# Antibody contacts with the iron-only hydrogenase system regulator

The target was a bacterial iron-only hydrogenase system regulator.

Target sequence: MDLRIAIVGIIVEDIKVSDKVNEVLHEYSQYIEGRMGLPKVDENVNVISIVMKAPQDEISAMTGKIGMIENVNCKAVYSRA

Starting antibody Fv, numbered sequentially along each chain: VH: QVQLVQSGAEVKKPGSSVKVSCKASGGSISYLVISWVRQAPGQGLEWMGWILHAFVDKNYAQKFQGRVIITADESSNTAYMELNSLKSEDTAVYYCAKERGGYGDGVVLIGNGGLDIWGQGTMVTVSS VL: DIVLTQTPLSLPVSLGDQASISCRSSQSLLLSYGSRSLHWYLQKPGQSPKLLIYKVSNRFSGVPDRFSGSGSGTDFTLKISRVEAEDLGVYFCSQSQVLGPVTFGAGTKLELK

In silico complex, binder last:
Amino acid sequence: MDLRIAIVGIIVEDIKVSDKVNEVLHEYSQYIEGRMGLPKVDENVNVISIVMKAPQDEISAMTGKIGMIENVNCKAVYSRA
Amino acid sequence: QVQLVQSGAEVKKPGSSVKVSCKASGGSISYLVISWVRQAPGQGLEWMGWILHAFVDKNYAQKFQGRVIITADESSNTAYMELNSLKSEDTAVYYCAKERGGYGDGVVLIGNGGLDIWGQGTMVTVSS
Amino acid sequence: DIVLTQTPLSLPVSLGDQASISCRSSQSLLLSYGSRSLHWYLQKPGQSPKLLIYKVSNRFSGVPDRFSGSGSGTDFTLKISRVEAEDLGVYFCSQSQVLGPVTFGAGTKLELK
């Protein structure tokens, strides 16, 4: 299984959905190497950056689940290797 | 440097609840991952859950799901662990501890480095 | 849930001995991605646990170089090259993930013969 390294950016624009975002992150925690975040970038906006190392389909699955949550933007940037 | 100071010992009756406090200094409780770990007399360590308050994030051990409530209050810089429906087997020392990480200027950086700062522990005795 | 099994549960030693403590995981912690990792703690009598080794082999600040951690997959070892009196106590291994659950082994008591 080929592993990919990705930075996953998550912008949570409604703190009421934080528990939904967090639930997905907990599901994929085994793939998360590290997390950086800035809470309250604006009144109801949290910014989360996740470093993942995982099979491509797991990264795509996590980003897809998070991106389907209303008021959440989620994008991955993959290493070129 | 972050320090964690816990509330004093408590004696409780079965069926009641206990709420243990953990006050941080040298850093904001909201930006720390605070775990609660207990130790029954003569026994090992048992993780109960953690909170990362700034991101409205919590995780509880399955054994305690439904009985434990972990919260934090930013204004008092204090985390709390409440354990409900106490039984004699809940007699233990309860510790709060923070995860190793970077916490500068409101940035939370977490890299799975273990629990590096521990409170002094709070003895909770449950007896009739 | 991941179960950590420590052996031995009690390890009697003489001062100056080499000591070796094993921690075995019910599931592999050797992920090519390293998101699950193993840590070691020492709890001296009447004290809170203290972090000793994080992420398998990294000594925490102030921990002497006579302590070393190693291992991968399911099998992990803490070694003390020359036991000193201040090393006596209970050693716990622990598994964690970034913002995930935490588990502990049952502990190994390092004590004088």
């Amino acid at each position: 299984m080929d592993l990919r390294i990705a930075i996953v950016g998550i912008i949570v624009e409604d703190i009421k959905v934080s528990d939904k975002v967090n639930e997905v992150l907990h599901e994929y925690s085994q793939y998360i190497e590290g997390r950086m975040g800035l809470p309250k970038v604006d009144e109801n906006v949290n910014v989360i950056s996740i470093v993942m190392k995982a099979p491509q389909d797991e990264i795509s699955a996590m980003t897809g689940k998070i991106g389907m949550i209303e008021n959440v933007n989620c994008k991955a940037v993959y290493s070129r290797a | 440097q972050v320090q964690l100071v816990q509330s004093g010992a408590e004696v409780k009756k079965p069926g009641s609840s206990v709420k243990v406090s953990c006050k941080a200094s040298g850093g904001s409780i909201s930006y720390l991952v605070i775990s609660w770990v207990r130790q029954a007399p003569g026994q090992g360590l048992e993780w109960m859950g953690w909170i990362l308050h700034a991101f409205v994030d919590k995780n509880y051990a399955q054994k305690f799901q439904g009985r434990v409530i972990i919260t934090a209050d930013e204004s008092s810089n204090t985390a709390y662990m409440e354990l409900n429906s106490l039984k004699s087997e809940d007699t233990a020392v309860y510790y709060c501890a923070k995860e190793r990480g970077g916490y500068g200027d409101g940035v939370v950086l977490i890299g799975n480095g273990g629990l590096d700062i521990w409170g002094q522990g709070t003895m909770v005795t449950v007896s009739s | 849930d991941i179960v950590l099994t420590q052996t031995p549960l009690s390890l009697p030693v003489s001062l100056g001995d080499q000591a070796s403590i094993s921690c075995r995981s019910s599931q592999s912690l050797l992920l090519s991605y390293g998101s699950r990792s193993l840590h070691w703690y020492l709890q001296k009598p009447g004290q809170s646990p203290k972090l000793l080794i994080y992420k398998v082999s990294n000594r925490f600040s102030g921990v002497p170089d006579r302590f070393s951690g190693s291992g991968s997959g399911t099998d992990f070892t803490l070694k003390i090259s020359r036991v000193e009196a201040e090393d006596l106590g209970v050693y716990f291994c622990s598994q964690s993930q970034v913002l995930g659950p935490v588990t502990f082994g049952a502990g190994t008591k390092l004590e004088l013969k």

All structures and effects came from computation and interface scoring, with nothing measured by experiment.

## The VH loops

The first mutant combined VH V56Y in CDR-H2 with VH I110A in CDR-H3. Both old residues had made hydrogen bonds through their backbones, Val56 to target Asn22 and Ile110 to the backbone of target Arg35. The mutant was predicted to bind more tightly and became the parent, the design on which further swaps were made.

Both bonds survived, and Tyr56 reached Ile15 and Ser18 on a target helix, although VH Val107 lost touch with target Met36. The ring's extra packing may explain the gain, but neither swap was tested alone.

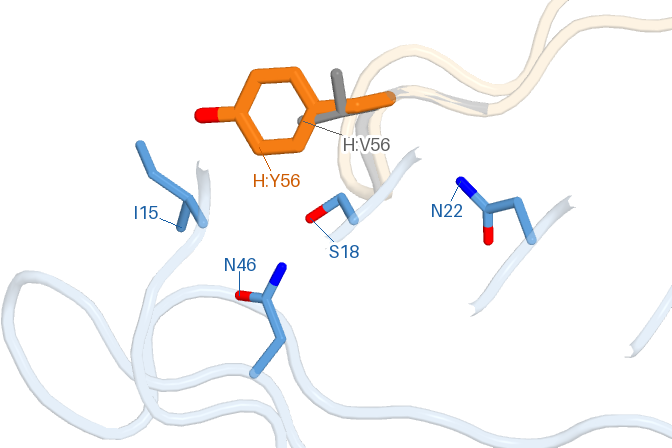
VH V56Y, with the old side chain in gray, the new one in orange, and target Ile15, Ser18, Asn22 and Asn46 in blue. Dashes in these pictures mark polar contacts in a single prediction; the discussion ignores those that don't recur across predictions.

VH F55L was paired with VH A110Y. Phe55 had lain against target Arg35, Gly37, Leu38, Pro39, Asn46 and Ile48, with its backbone bonded to Asn22, while Ala110 held the backbone bond to Arg35. The pair was inferior by the score and was dropped. Leu55 no longer reached Leu38 or Asn46, and Tyr110 made no lasting contact. Leucine may have underfilled the ring's site, or tyrosine may have been too bulky to let the backbones pair.

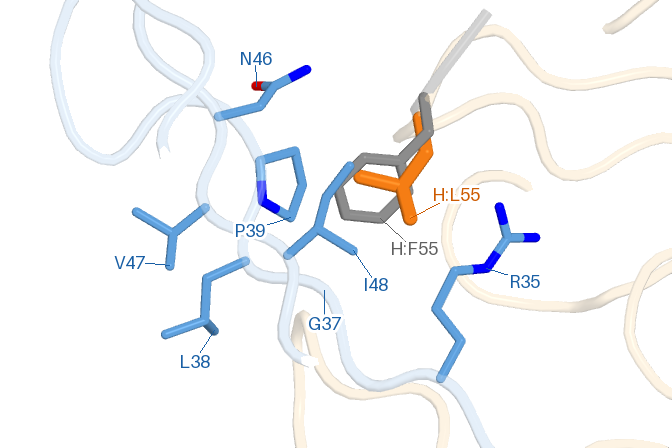
VH F55L among target Arg35, Gly37, Leu38, Pro39, Asn46 and Ile48.

## The edge near target Gln30

VL L31E changed a CDR-L1 leucine that had only grazed target Gln30. Predicted binding was about the same, so the parent stayed. Glu31 found no steady partner, as might be expected at a peripheral position. Elsewhere, VH Glu74 formed a salt bridge with target Lys40 and VL Leu99 touched target Ile32, without net benefit.

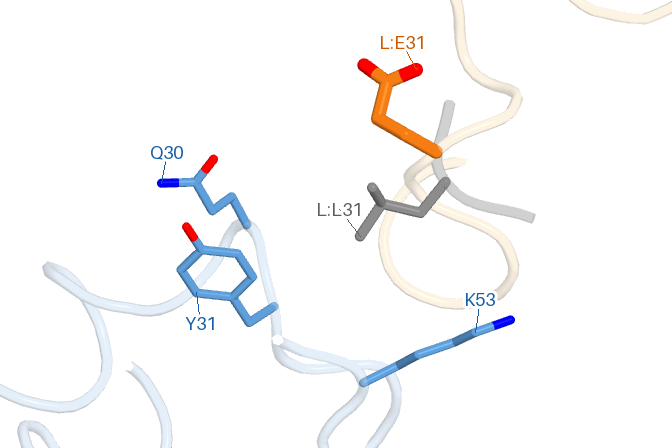
VL L31E near target Gln30, Tyr31 and Lys53.

## Around target His26, Arg35 and Pro39

VH D57K came together with VL L99V. Asp57 had touched target Asn22, hydrogen-bonded to His26 and formed a salt bridge with Arg35. Leu99, in CDR-L3, had rested on target Leu25 and Arg35. By the model, this mutant was far less likely to bind, and it was discarded. It could not be placed reliably on the target. A positive lysine beside Arg35 was a plausible cause, though the pair did not separate the two swaps.

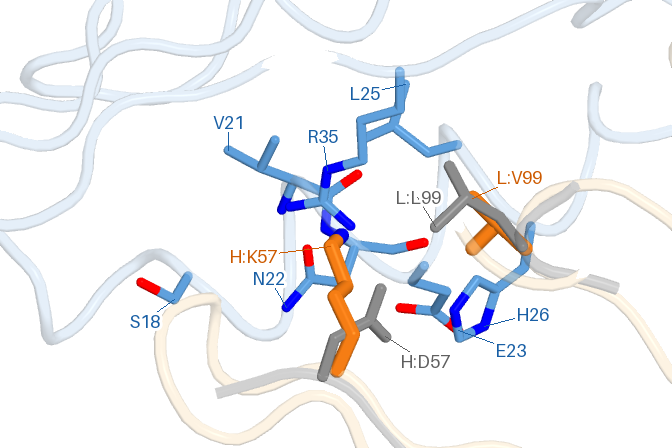
VH D57K and VL L99V laid onto the parent's pose, near target Asn22, Leu25, His26 and Arg35.

VL L99I changed only the leucine lying against target Leu25 and Arg35. The swap was predicted to boost binding and was carried forward. Ile99 kept both partners and added target His26, Ser29 and Ile32, while VH Leu109 lost contact with target Met36. Isoleucine branches closer to the backbone than leucine, a shape that apparently fitted better between the target's helix and strand.

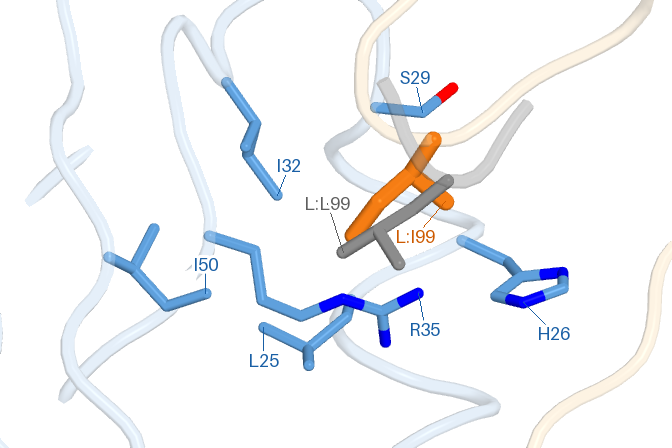
VL L99I among target Leu25, His26, Ser29, Ile32 and Arg35.

VH D57T replaced the aspartate bonded to target His26 and Arg35. Much weaker binding was predicted, and the parent stood. No dependable bound structure emerged, but a neutral threonine could not have preserved the salt bridge.

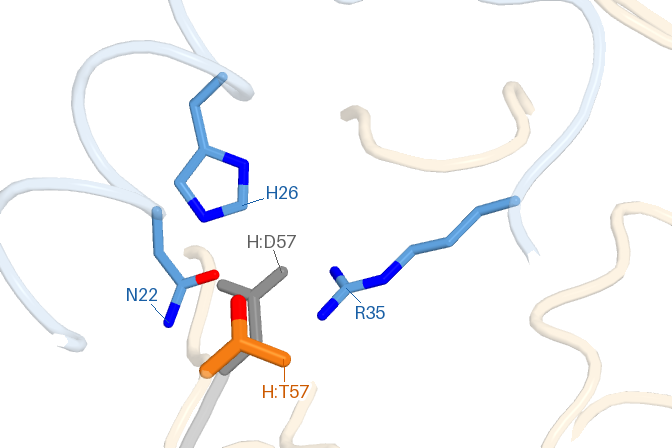
VH D57T with target Asn22, His26 and Arg35.

VL I99V trimmed one carbon from the side chain touching target Leu25, His26, Ser29, Ile32 and Arg35. The score was essentially unchanged, and Ile99 was retained. Val99 kept all those partners except Leu25. VL Gln97 gained a hydrogen bond to target Ser29, while VH Asp57 lost its packing against His26. Since valine was tolerated, D57K was the likelier cause of the earlier double mutant's decline.

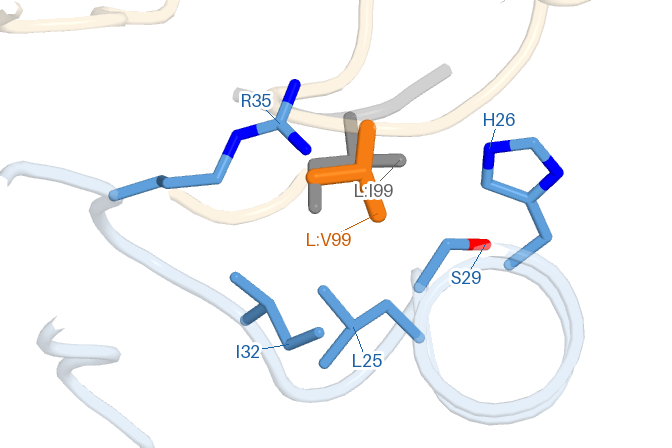
VL I99V beside target Leu25, His26, Ser29, Ile32 and Arg35.

In CDR-H1, VH Y31V replaced a tyrosine that had leaned on Pro39 in a target loop. This mutant was far superior by the score and became the parent. Val31 still touched Pro39, and VH Ala110 gained packing against target Arg35. A compact side chain may have let the antibody settle better, but these small contact changes did not explain so large a gain.

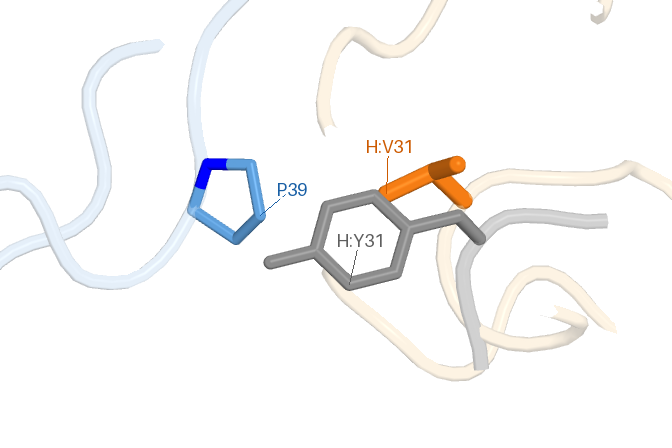
VH Y31V next to target Pro39.

VH D57V put a hydrocarbon side chain where aspartate had met target Asn22, His26 and Arg35. It was predicted to diminish binding sharply and was not kept. The model gave no trustworthy arrangement of the complex. Valine's side chain offers neither charge nor hydrogen bonds, which probably left this polar patch unsatisfied.

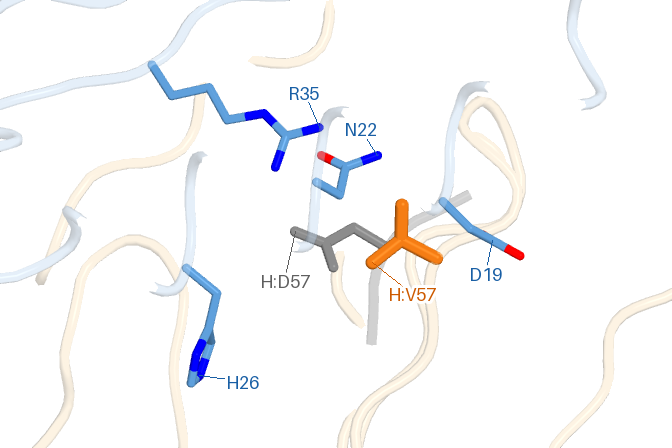
VH D57V near target Asp19, Asn22, His26 and Arg35.

VH D57N exchanged the carboxylate that engaged target His26 and Arg35 for a neutral amide of similar shape. The mutant was predicted to bind far more weakly, so Asp57 stayed. Asn57 hydrogen-bonded to target Asn22 and His26 but lost Arg35. Contacts also shifted elsewhere: CDR-L1 gained hydrogen bonds to target Ile32 and Glu33, while VH Val31 left target Pro39. Because size and hydrogen bonding were largely preserved, the result pointed to the negative charge as the important feature.

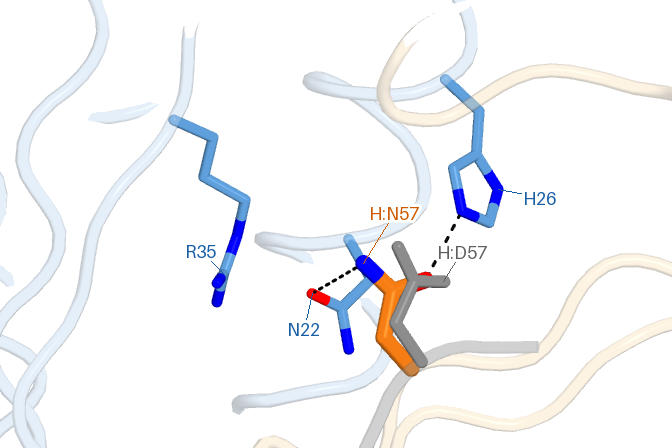
VH D57N facing target Asn22, His26 and Arg35.

## Along the target helix and its neighbouring strand

VL S35Y replaced a CDR-L1 serine that had hydrogen-bonded to the backbone of target Ser29 and Gln30 and nestled against Gln30. The model rated the mutant less likely to bind, and it was set aside. Tyr35 lost those bonds and lay against target Glu33 instead. Its hydroxyl, at the far end of a ring, probably could not occupy the same spot as serine's.

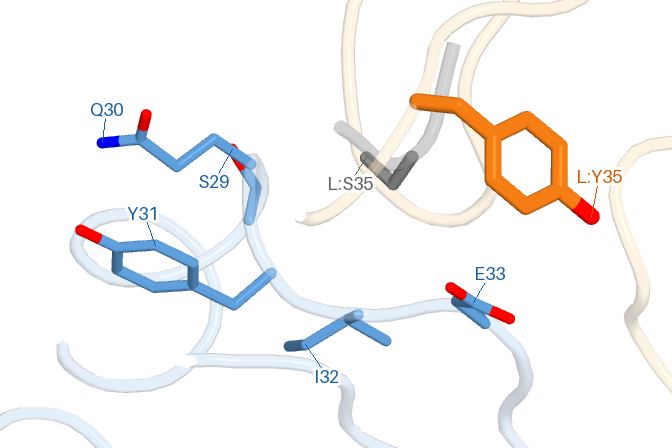
VL S35Y alongside target Ser29, Gln30 and Glu33.

VH D57G removed the side chain that linked target Asn22, His26 and Arg35. By the score it was far inferior, and the parent was unchanged. Its position on the target was uncertain. Glycine adds no bulk, so crowding was an unlikely common explanation for the losses here, whereas the missing carboxylate fitted them all.

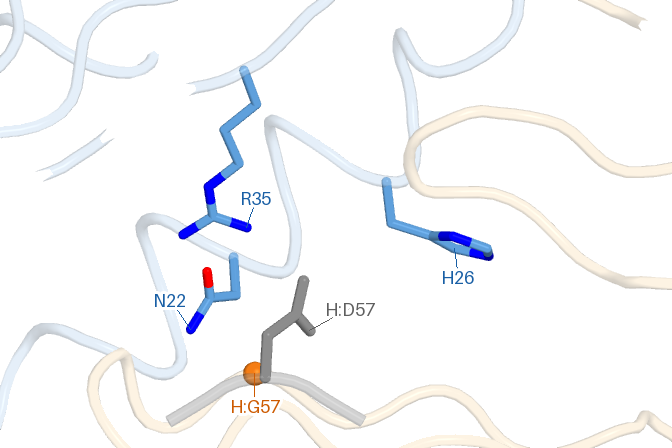
VH D57G by target Asn22, His26 and Arg35.

VL I99T introduced a hydroxyl where isoleucine had sat among target Leu25, His26, Ser29, Ile32 and Arg35. The swap was predicted to diminish binding greatly and was rejected. Thr99 touched Leu25 and hydrogen-bonded to its backbone but lost the other partners, and VH Asp57 lost its packing against Arg35. Threonine is shaped much like the tolerated valine, so polarity was the likely problem.

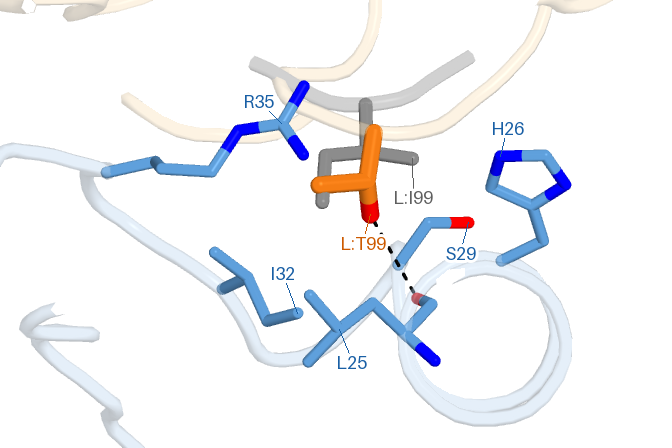
VL I99T amid target Leu25, His26, Ser29, Ile32 and Arg35.

VH K58R altered a lysine that had just brushed target His26. Predicted binding hardly moved, and the lysine remained. Arg58 was equally marginal, though VH Phe55 lost contact with target Met36. Keeping the same charge at a weakly engaged position presumably changed little.

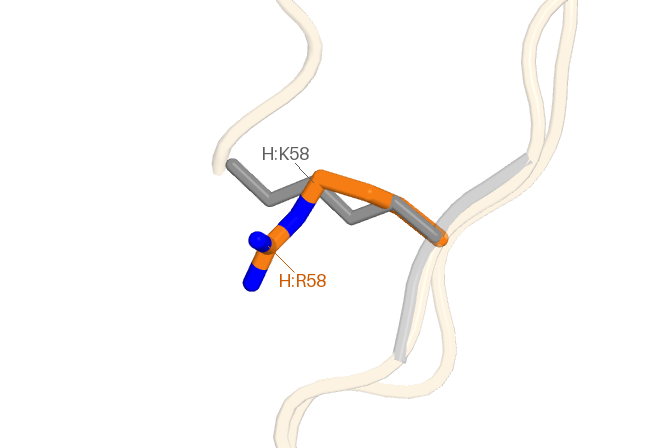
VH K58R, with no target residue close enough to draw.

VH V107T was combined with VL S35D. Val107 had touched target Leu38, and Ser35 had bonded to the backbone of target Ser29 and Gln30. The mutant was predicted to bind more weakly, and neither swap was kept. Thr107 still met Leu38, whereas Asp35 traded the serine's bonds for contact with target Glu33. VH contacts with target Pro39 and Met36 also thinned. A charged aspartate cannot donate a side-chain hydrogen bond as serine does, which may have mattered, but V107T could also have contributed.

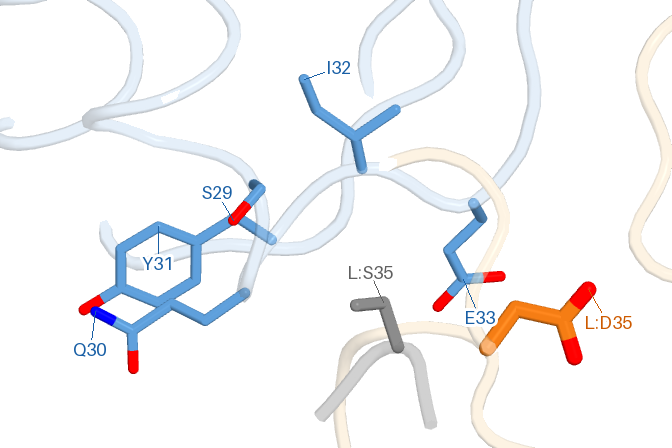
VL S35D near target Ser29, Gln30 and Glu33.

VL S35F placed an aromatic ring where serine had bonded to the backbone of target Ser29 and Gln30. It was inferior by the score, and Ser35 stayed. Phe35 only skimmed target Glu33, and VH Val108 lost contact with target Met36. As with tyrosine and aspartate, losing the bonds to the target backbone was the likely cost.

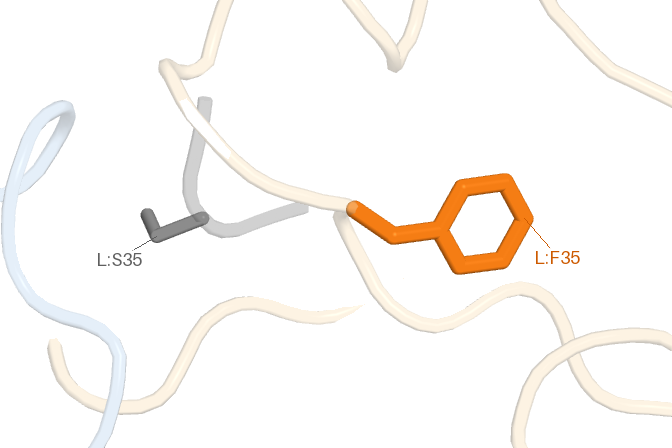
VL S35F, with the parent laid onto the new pose and no target residue close enough to draw.

## The whole interface

The best design carried VH Y31V, V56Y and I110A together with VL L99I. It was predicted to bind far more tightly than the starting antibody, and its interface was modelled with confidence.

Final sequence: VH: QVQLVQSGAEVKKPGSSVKVSCKASGGSISVLVISWVRQAPGQGLEWMGWILHAFYDKNYAQKFQGRVIITADESSNTAYMELNSLKSEDTAVYYCAKERGGYGDGVVLAGNGGLDIWGQGTMVTVSS VL: DIVLTQTPLSLPVSLGDQASISCRSSQSLLLSYGSRSLHWYLQKPGQSPKLLIYKVSNRFSGVPDRFSGSGSGTDFTLKISRVEAEDLGVYFCSQSQVIGPVTFGAGTKLELK

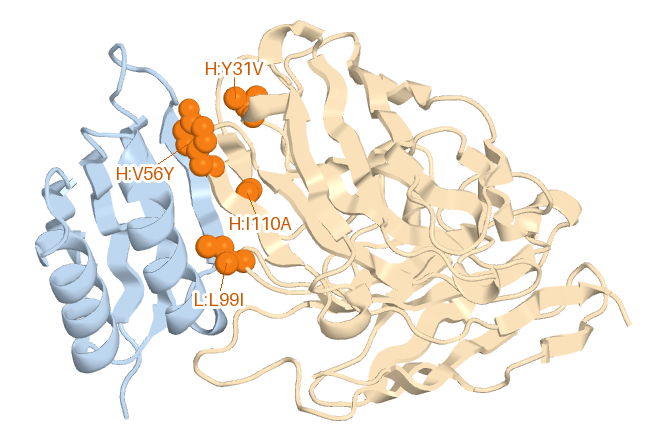
The final complex, with the target in pale blue, the binder in pale orange and the side chains that differ from the start as orange spheres.

The predictions favored, above all, two residues that shared target His26 and Arg35: a negatively charged aspartate at VH 57, and a nonpolar side chain branched near the backbone, isoleucine or valine, at VL 99. They also favored valine over tyrosine at VH 31, against target Pro39, and a small hydrogen-bonding serine at VL 35.

On the less direct evidence of paired swaps, they favored aromatic rings at VH 55 and 56 and a small residue at VH 110, with the backbones of VH 108 and 110 bonded to the target strand at Gly37 and Arg35. The changes to avoid, by the model, were loss of the negative charge at VH 57, a polar residue at VL 99, and bulky or possibly acidic residues at VL 35.